The target is FlgE, the protein that builds the hook of the bacterial flagellum; the sequence shown may be one domain of it. Its site is a patch of strands and loops mixing aromatic, polar and acidic side chains, and the binder is a 119-residue nanobody.

Target sequence: MNSFSTALEVTSDNVANTGTTAFKSNAARFGDMVSSYYNTQSKDTDRRGAGSVALGVATDFAQGSFSTTTSWSDMAINGQGYFAVAKISLDDSGAATVNGQTFYTRDGSFHVDKSGYLVNYQGYAVLGADGQPIRVEATPNSPSHTNFYVDNKGQIWGYPTDTTLSTDPEMIGNPVKIVIFPNEGGLIRKGGNLYSVGPESKSPIDVTNNETLRGDIAGYTLEGSNVDLAKEMVNMIIYQASYNANSKSITTARDMLDTTINLVR

Starting nanobody: QVQLVESGGGLVQAGGSLRLSCAASGSISIDNFMGWYRQAPGKQRELVATIMSYGQTIYADSVKGRFTISRDNAKNTVYLQMNSLKPEDTAVYYCRHIELVSGKPIKYWGQGTQVTVSS

Predicted starting complex, target first:
Amino acid sequence: MNSFSTALEVTSDNVANTGTTAFKSNAARFGDMVSSYYNTQSKDTDRRGAGSVALGVATDFAQGSFSTTTSWSDMAINGQGYFAVAKISLDDSGAATVNGQTFYTRDGSFHVDKSGYLVNYQGYAVLGADGQPIRVEATPNSPSHTNFYVDNKGQIWGYPTDTTLSTDPEMIGNPVKIVIFPNEGGLIRKGGNLYSVGPESKSPIDVTNNETLRGDIAGYTLEGSNVDLAKEMVNMIIYQASYNANSKSITTARDMLDTTINLVR
Amino acid sequence: QVQLVESGGGLVQAGGSLRLSCAASGSISIDNFMGWYRQAPGKQRELVATIMSYGQTIYADSVKGRFTISRDNAKNTVYLQMNSLKPEDTAVYYCRHIELVSGKPIKYWGQGTQVTVSS
């Protein structure tokens, strides 16, 4: 196992995702992989044979920078929290039910689908505080509201298209569900900027109605990648040099050991 | 108790300018919904301009290009700059805030300030 080859792959992946919405950079951690390797072997006492291996890959969950967009349904969380999304099934009346696992994401690039539900690009519906998919418009062919926005608590508002009764914005559905995790490092990356609960992350804590713990939600905003491209390129150079040096050191140490054994004979 | 206090209304000649201010009391954050509405005599109250928590603005078609809504979060104050005023802009102008309390929208109006545009 080559620890620095893993580090180079991680750094390359970070660079490739510099432009990916809400991407969280990864870093190689050289101690964790060695511990994992030793823990999975039998009770044999010779653990020195593992050699130099990468410790593992850890995700940096630091918040990325924000950029303003032209879509009200692009959302970012300023502070702690994750959006909850789930796959849905539609019945004959167009009503949705959750039909799969809930995933968690910082990627708030959402839009309204043809059935009026707030979804991500994969078609996963954004869940509200009640754990149900948020339906922005039940009659998409004859919209009841326009000029939507999201307040800092995650509540969607819209102005009625028929102004004869009211010109006030009206609440649309329940607030967007926001959760936090006791240990973010335990989240399992599922692709598409989605995370699932892992054994070490513990159960999600619903903070939708807890303004102390929940970050503020911003519409017309997307969280960018937290990748620092210049830093990642410097790391590539360092890891390439370390890879080359480590390969030579291993070969040289093996040769010196062989030579020492032969002299003792 | 939440209070909205308007100021800056008055009498102005057509083509003139006025700047309305709405100061919100300390328990309210103006970085949520804040808006200006107006009501001419015998007419329904209508939206003039709103500023959303992310700086996005909405203007009624009748005032677009002439009015500008802005806010100063440090002073907890929303402004409506009204330029090129017309007699049809004559109305009582109200400041409006809407917030959620226990899942219900609570709506706040200011007292209103009279704007009169003479021809």
């Amino acid at each position: 196992m080559n620890s620095f080859s893993t580090a180079l792959e991680v750094t390359s992946d970070n660079v490739a995702n510099t432009g990916t919405t809400a991407f969280k950079s990864n870093a190689a951690r050289f101690g964790d992989m060695v511990s994992s390797y030793y823990n999975t072997q039998s009770k044999d006492t010779d653990r020195r044979g593992a050699g130099s291996v990468a410790l593992g890959v850890a995700t940096d969950f630091a918040q990325g920078s924000f950029s303003t967009t032209t879509s009200w349904s692009d959302m970012a969380i300023n502070g702690q929290g994750y959006f909850a999304v789930a796959k849905i099934s539609l019945d004959d009346s167009g009503a949705a039910t959750v039909n799969g696992q809930t995933f968690y994401t910082r990627d708030g690039s959402f839009h309204v689908d043809k059935s009026g539900y707030l979804v991500n690009y994969q078609g996963y519906a954004v869940l509200g505080a009640d754990g149900q998919p948020i339906r922005v418009e039940a009659t998409p062919n004859s919209p009841s509201h326009t000029n939507f926005y999201v307040d800092n608590k995650g509540q969607i508002w819209g102005y009625p298209t028929d102004t004869t009764l009211s010109t006030d914005p009206e609440m649309i559905g329940n607030p967007v569900k926001i959760v936090i995790f006791p240990n973010e490092g335990g989240l399992i990356r599922k692709g598409g900027n989605l995370y699932s609960v892992g054994p070490e992350s513990k159960s999600p804590i619903d903070v939708t109605n807890n303004e102390t713990l929940r970050g503020d939600i911003a519409g017309y905003t997307l969280e960018g990648s937290n990748v620092d491209l210049a830093k990642e390129m410097v790391n590539m150079i360092i890891y390439q040099a370390s890879y080359n040096a480590n390969s030579k050191s291993i070969t040289t140490a093996r040769d010196m050991l062989d030579t020492t054994i032969n002299l003792v004979r | 108790q939440v209070q909205l206090v308007e100021s800056g209304g008055g009498l102005v000649q057509a083509g003139g300018s006025l700047r309305l201010s709405c100061a919100a009391s300390g328990s309210i954050s103006i970085d949520n919904f804040m808006g200006w509405y107006r009501q001419a005599p015998g007419k329904q109250r209508e939206l003039v301009a709103t500023i959303m928590s992310y700086g996005q603005t909405i203007y009624a078609d009748s005032v677009k290009g002439r009015f500008t809504i802005s806010r100063d979060n440090a002073k907890n104050t929303v402004y409506l700059q009204m330029n090129s005023l017309k007699p049809e802009d004559t109305a009582v102008y109200y400041c409006r805030h809407i917030e959620l309390v226990s899942g219900k929208p609570i709506k706040y109006w200011g007292q209103g300030t009279q704007v009169t545009v003479s021809s």

Every structure and binding effect here, however believable, is computed rather than measured. Numbering is sequential along each chain, without an antibody scheme. Each round changes the incumbent, the best binder so far.

## Round 1

Phe33 in CDR1 rests on target Tyr149 and Pro169, and Ile98 in CDR3 on target Trp157 and Pro169. What does changing phenylalanine 33 to aspartate and isoleucine 98 to aspartate do to the interaction?

Result: It loosens the predicted interaction, and no reliable pose emerges. Charges probably suit this nonpolar patch poorly, though neither change can be blamed alone.

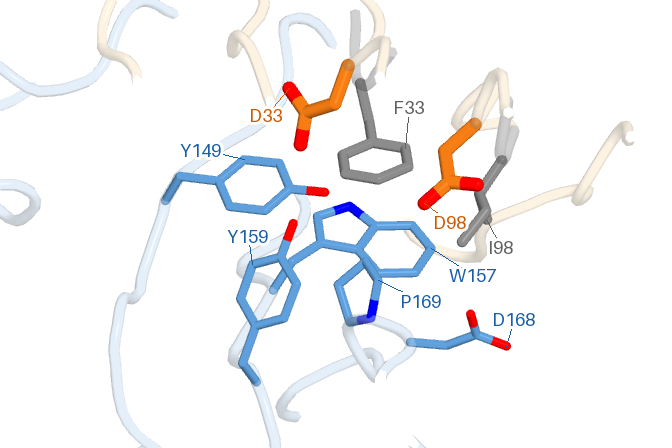
Phenylalanine 33 and isoleucine 98 to aspartate, laid onto the earlier pose, with old side chains gray, new ones orange, and target residues including Tyr149, Trp157 and Pro169 blue. In every panel, a dashed line is a polar contact in that particular model; the text goes by what most predictions agree on, which may be fewer bonds.

## Round 2

In CDR3, Leu100 touches target Gln155 and Met171, and its backbone hydrogen-bonds to target Lys153. Binder Pro105 meets target Trp157 and Met171. Do leucine 100 to arginine and proline 105 to leucine bring a gain in affinity?

Result: No, predicted affinity falls, with no dependable placement. The added charge or a more flexible loop may be responsible.

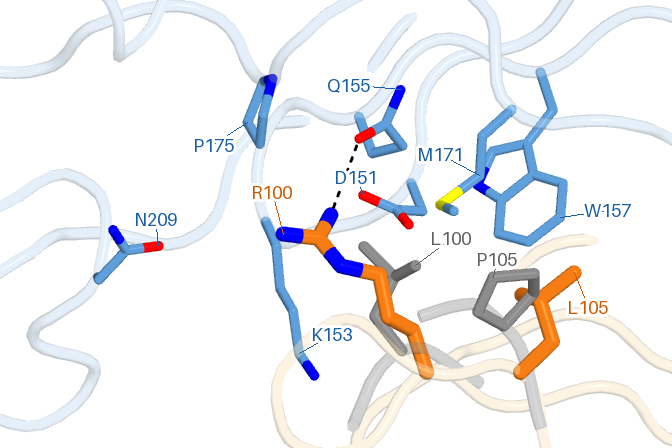
Leucine 100 to arginine and proline 105 to leucine, with target Lys153, Gln155, Trp157 and Met171.

## Round 3

Glu99 in CDR3 has no lasting contact with the target. Does changing glutamate 99 to asparagine sacrifice binding strength?

Result: No, predicted strength improves greatly, and this becomes the incumbent. Asn99 makes no lasting contact either, but the pose shifts. Binder Asp31 now touches and hydrogen-bonds to target Tyr149, while nearing the like-charged target Asp151. Binder Leu47 leaves target Tyr159, Ile98 leaves target Trp157, and Leu100 loses its backbone hydrogen bond. Shedding negative charge may help against an acidic site, but direct contacts at position 99 do not explain the gain.

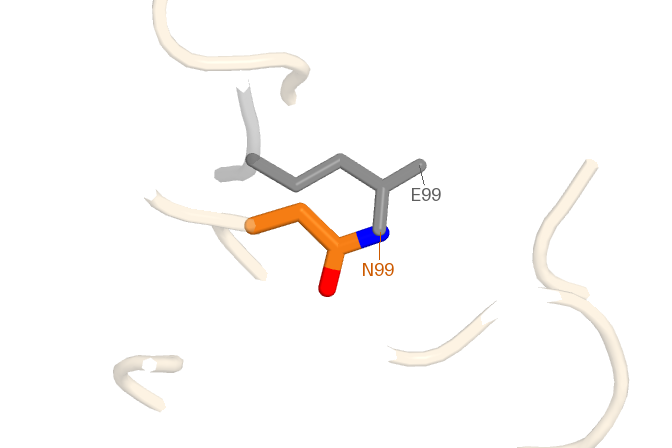
Glutamate 99 to asparagine, with the old binder laid onto the new pose and no target residue near enough to draw.

## Round 4

Asp31 in CDR1 hydrogen-bonds to target Tyr149 and the backbone of Asn152. Tyr54 in CDR2 leans on the same tyrosine. In which direction do aspartate 31 to arginine and tyrosine 54 to leucine push binding?

Result: Sharply downward in the prediction, leaving no trustworthy pose. Lost hydrogen bonds, lost aromatic packing or both could account for it.

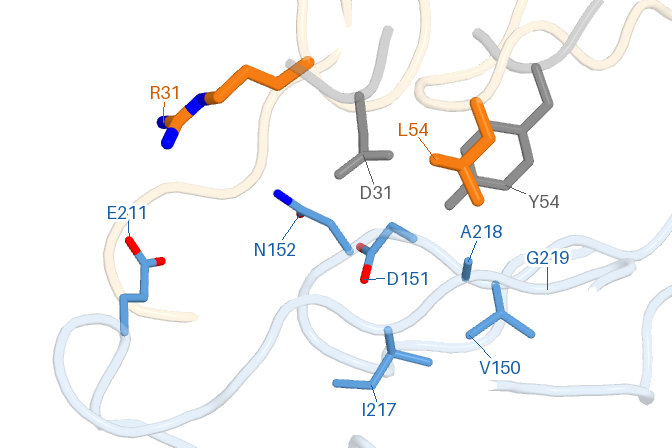
Aspartate 31 to arginine and tyrosine 54 to leucine, with target Asp151, Asn152, Ala218 and Gly219.

## Round 5

Gln56 in CDR2 touches target Tyr220, and Lys107 in CDR3 forms a salt bridge with target Asp168. Will glutamine 56 to tryptophan and lysine 107 to tyrosine let the binder engage more strongly?

Result: No, it is predicted to engage far less strongly, and its position is uncertain. Tyrosine cannot keep the salt bridge, and tryptophan may crowd its neighbours.

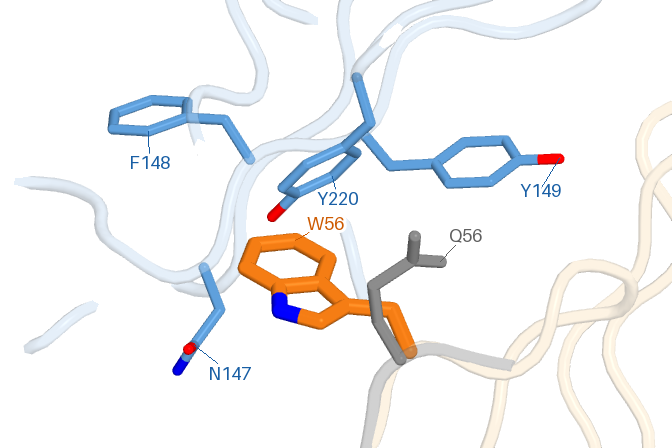
Glutamine 56 to tryptophan, laid onto the earlier pose, with target Asn147, Tyr149 and Tyr220.

## Round 6

Binder Phe33 sits against target Tyr149, Tyr159 and Pro169, while Ser53 in CDR2 touches target Tyr149. Do phenylalanine 33 to methionine and serine 53 to alanine raise, lower or preserve binding?

Result: They lower computed binding greatly, and no clear pose appears. Flexible methionine may be a poor substitute for a flat ring, although the alanine could also contribute.

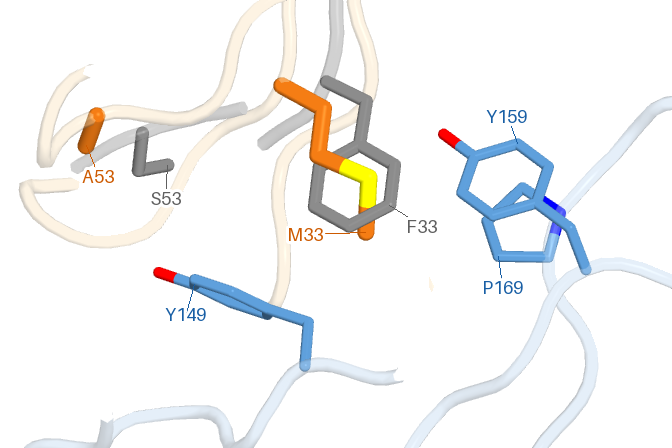
Phenylalanine 33 to methionine and serine 53 to alanine, with target Tyr149, Tyr159 and Pro169.

## Round 7

Met52 in CDR2 lies against target Asn147 and Tyr149. What does methionine 52 to serine do to the interaction?

Result: It greatly loosens the modelled interaction, and the binder cannot be placed reliably. Serine is probably too short and polar to fill methionine's space.

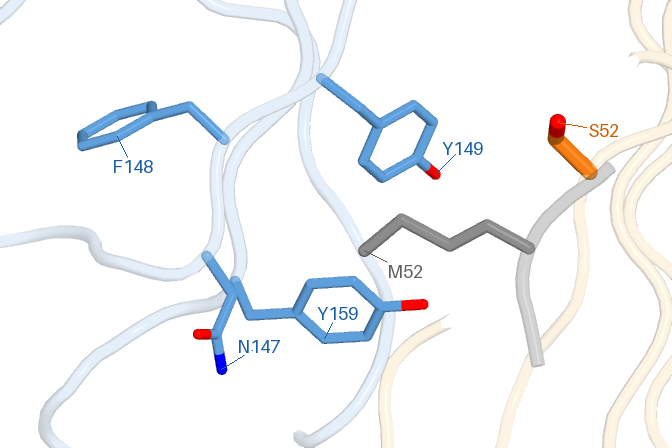
Methionine 52 to serine, with target Asn147, Tyr149 and Tyr159.

## Round 8

Binder Ile98 now touches target Asp168 and Pro169, and Leu100 touches target Tyr149 and Trp157. Are isoleucine 98 to arginine and leucine 100 to tryptophan a gain-of-affinity pair?

Result: No, expected affinity drops steeply, without a convincing pose. Both replacements are larger, so crowding may outweigh any attraction between arginine and target Asp168.

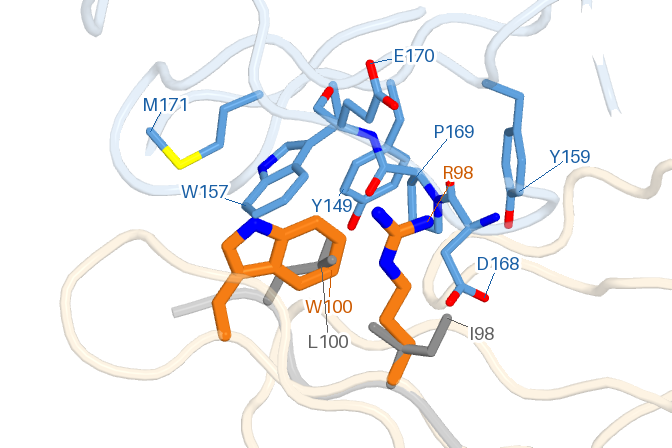
Isoleucine 98 to arginine and leucine 100 to tryptophan, laid onto the earlier pose, with target Tyr149, Trp157, Asp168 and Pro169.

## Round 9

Binder Pro105 rests on target Trp157. Does proline 105 to isoleucine sacrifice binding strength?

Result: No, predicted strength is roughly preserved, and the incumbent stays. Ile105 keeps target Trp157 and also reaches Asp168 and Pro169. Binder Tyr54 picks up target Gly219, while Lys107 loses its packing against target Asp168. The position seems tolerant, but touching more of the target brings no evident benefit.

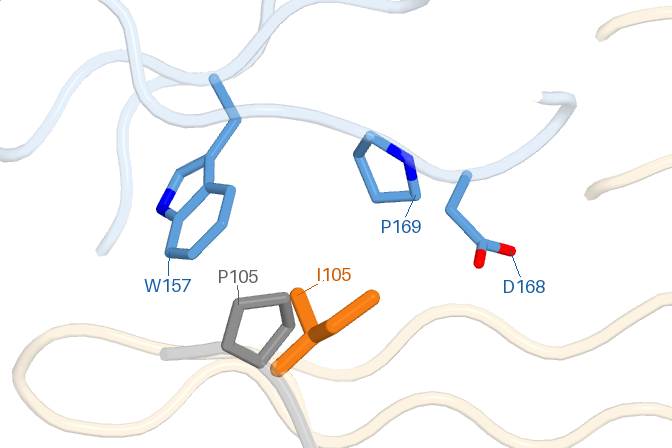
Proline 105 to isoleucine, with target Trp157, Asp168 and Pro169.

## Round 10

Binder Asp31 hydrogen-bonds to target Tyr149 and Asn152 but lies near the negative charge of target Asp151. In which direction does aspartate 31 to tryptophan push binding?

Result: Predicted binding moves far downward, and the pose is unresolved. A small hydrogen-bonding side chain is apparently worth more here than relief from charge repulsion.

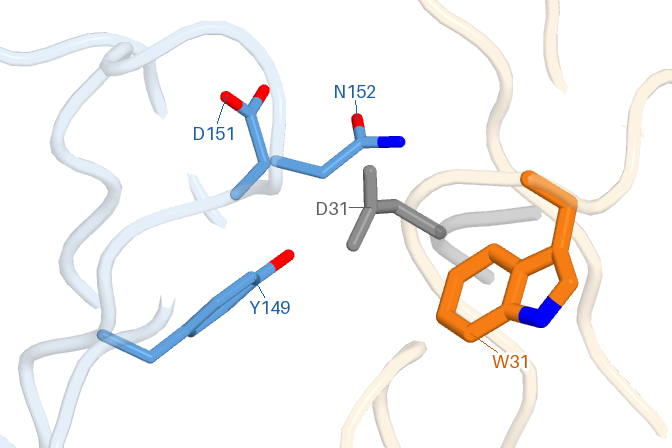
Aspartate 31 to tryptophan, with target Tyr149, Asp151 and Asn152.

## Round 11

Binder Leu100 contacts target Tyr149 and Trp157. Will leucine 100 to phenylalanine let the binder engage more strongly?

Result: No, far less strongly in the prediction, with no credible placement. Aromatic neighbours do not guarantee room for another ring, and leucine's smaller, branched shape probably fits better.

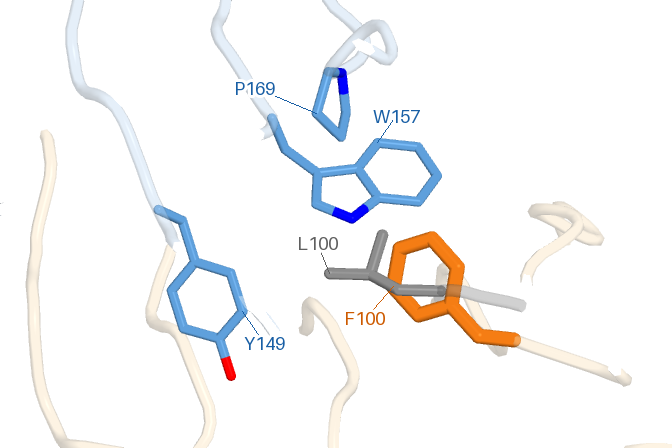
Leucine 100 to phenylalanine, laid onto the earlier pose, with target Tyr149, Trp157 and Pro169.

## Round 12

The ring of binder Phe33 meets target Tyr149, Tyr159 and Pro169. Does phenylalanine 33 to isoleucine raise, lower or preserve binding?

Result: It lowers predicted binding greatly. Ile33 loses target Tyr149 and only grazes Tyr159 and Pro169, while binder Met52 parts from target Asn147. Being nonpolar seems insufficient without the ring's reach and flat face.

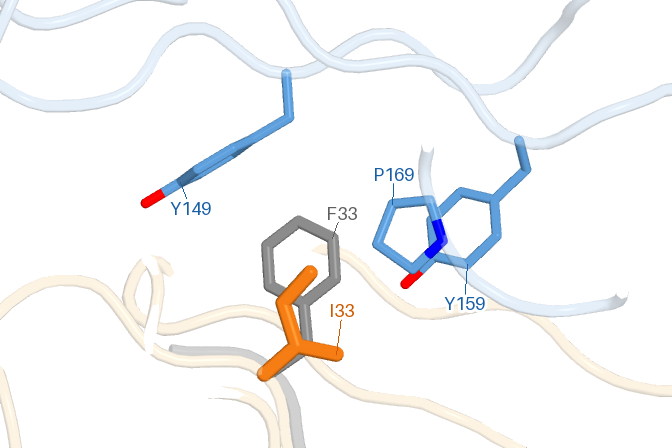
Phenylalanine 33 to isoleucine, with target Tyr149, Tyr159 and Pro169.

## Round 13

Binder Asp31 and Phe33 both contact target Tyr149, by hydrogen bonding and ring packing respectively. What do aspartate 31 to asparagine and phenylalanine 33 to isoleucine do to the interaction?

Result: The computed interaction is much looser, with no well-defined pose. Isoleucine alone already does badly, so this shows only that asparagine does not rescue it.

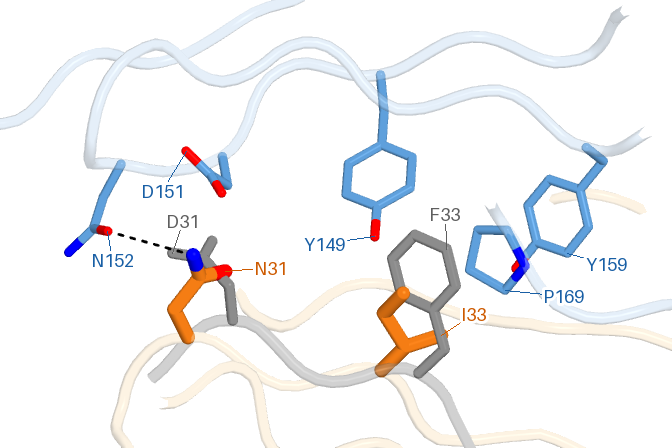
Aspartate 31 to asparagine and phenylalanine 33 to isoleucine, with target Tyr149, Asp151, Tyr159 and Pro169.

## Round 14

Binder Ser53 touches target Tyr149, and Pro105 touches target Trp157. Do serine 53 to proline and proline 105 to alanine bring a gain in affinity?

Result: Yes, predicted affinity improves, and both changes join the incumbent. Each new residue keeps its predecessor's partner. Binder Leu47, Met52 and Tyr54 gain contact with target Thr167, Tyr159 and Gly219, respectively. Proline may steady CDR2 while alanine lets CDR3 settle, but their contributions cannot be separated.

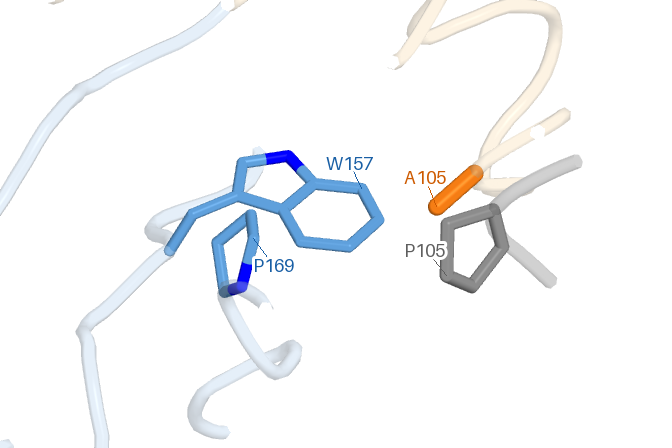
Proline 105 to alanine, with target Trp157 and Pro169.

## Round 15

Binder Ile98 lies against target Asp168 and Pro169, and Lys107 pairs with that aspartate's charge. Do isoleucine 98 to asparagine and lysine 107 to tyrosine sacrifice binding strength?

Result: Yes, much predicted strength is lost, and no pose is dependable. Removing nonpolar packing, the salt bridge or both is the likely cause.

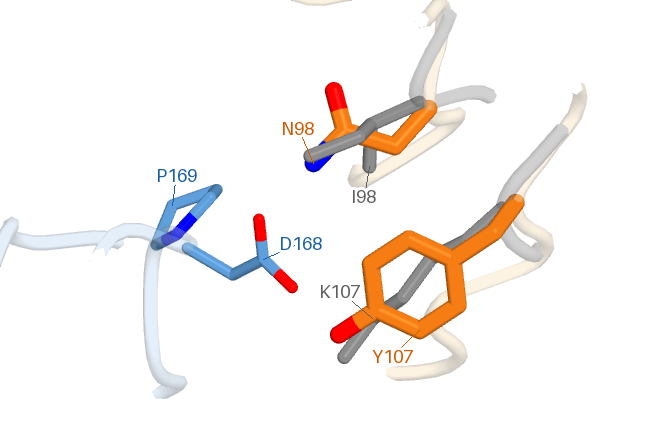
Isoleucine 98 to asparagine and lysine 107 to tyrosine, laid onto the earlier pose, with target Asp168 and Pro169.

## What the target wants

The best design carries glutamate 99 to asparagine, serine 53 to proline and proline 105 to alanine. It is predicted to bind far better than the start, with moderate confidence in its interface.

Final nanobody: QVQLVESGGGLVQAGGSLRLSCAASGSISIDNFMGWYRQAPGKQRELVATIMPYGQTIYADSVKGRFTISRDNAKNTVYLQMNSLKPEDTAVYYCRHINLVSGKAIKYWGQGTQVTVSS

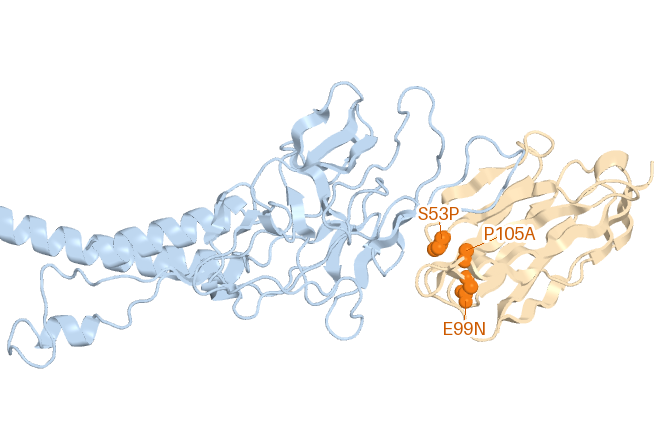
The whole final complex, with the target pale blue, the binder pale orange and the changed side chains as orange spheres.

The predictions favor closely fitted nonpolar side chains over target Tyr149, Trp157, Tyr159 and Pro169. Single changes support an aromatic ring at binder position 33, a long nonpolar chain at 52, and leucine over a ring at 100. They also favor small, hydrogen-bonding aspartate over tryptophan at 31, and neutral asparagine over glutamate at 99.

Binder Arg96 and Lys107 offer positive charges to target Asp168, with Ile98 packed alongside. The evidence here is weaker, since position 96 is never varied and 98 and 107 change only in pairs. Proline at 53 with alanine at 105 is favored as a combination, and 105 accepts several nonpolar shapes.

The predictions argue against shrinking binder positions 33 or 52, enlarging 31 or 100, and, less certainly, putting charge into the nonpolar contacts or giving up Lys107.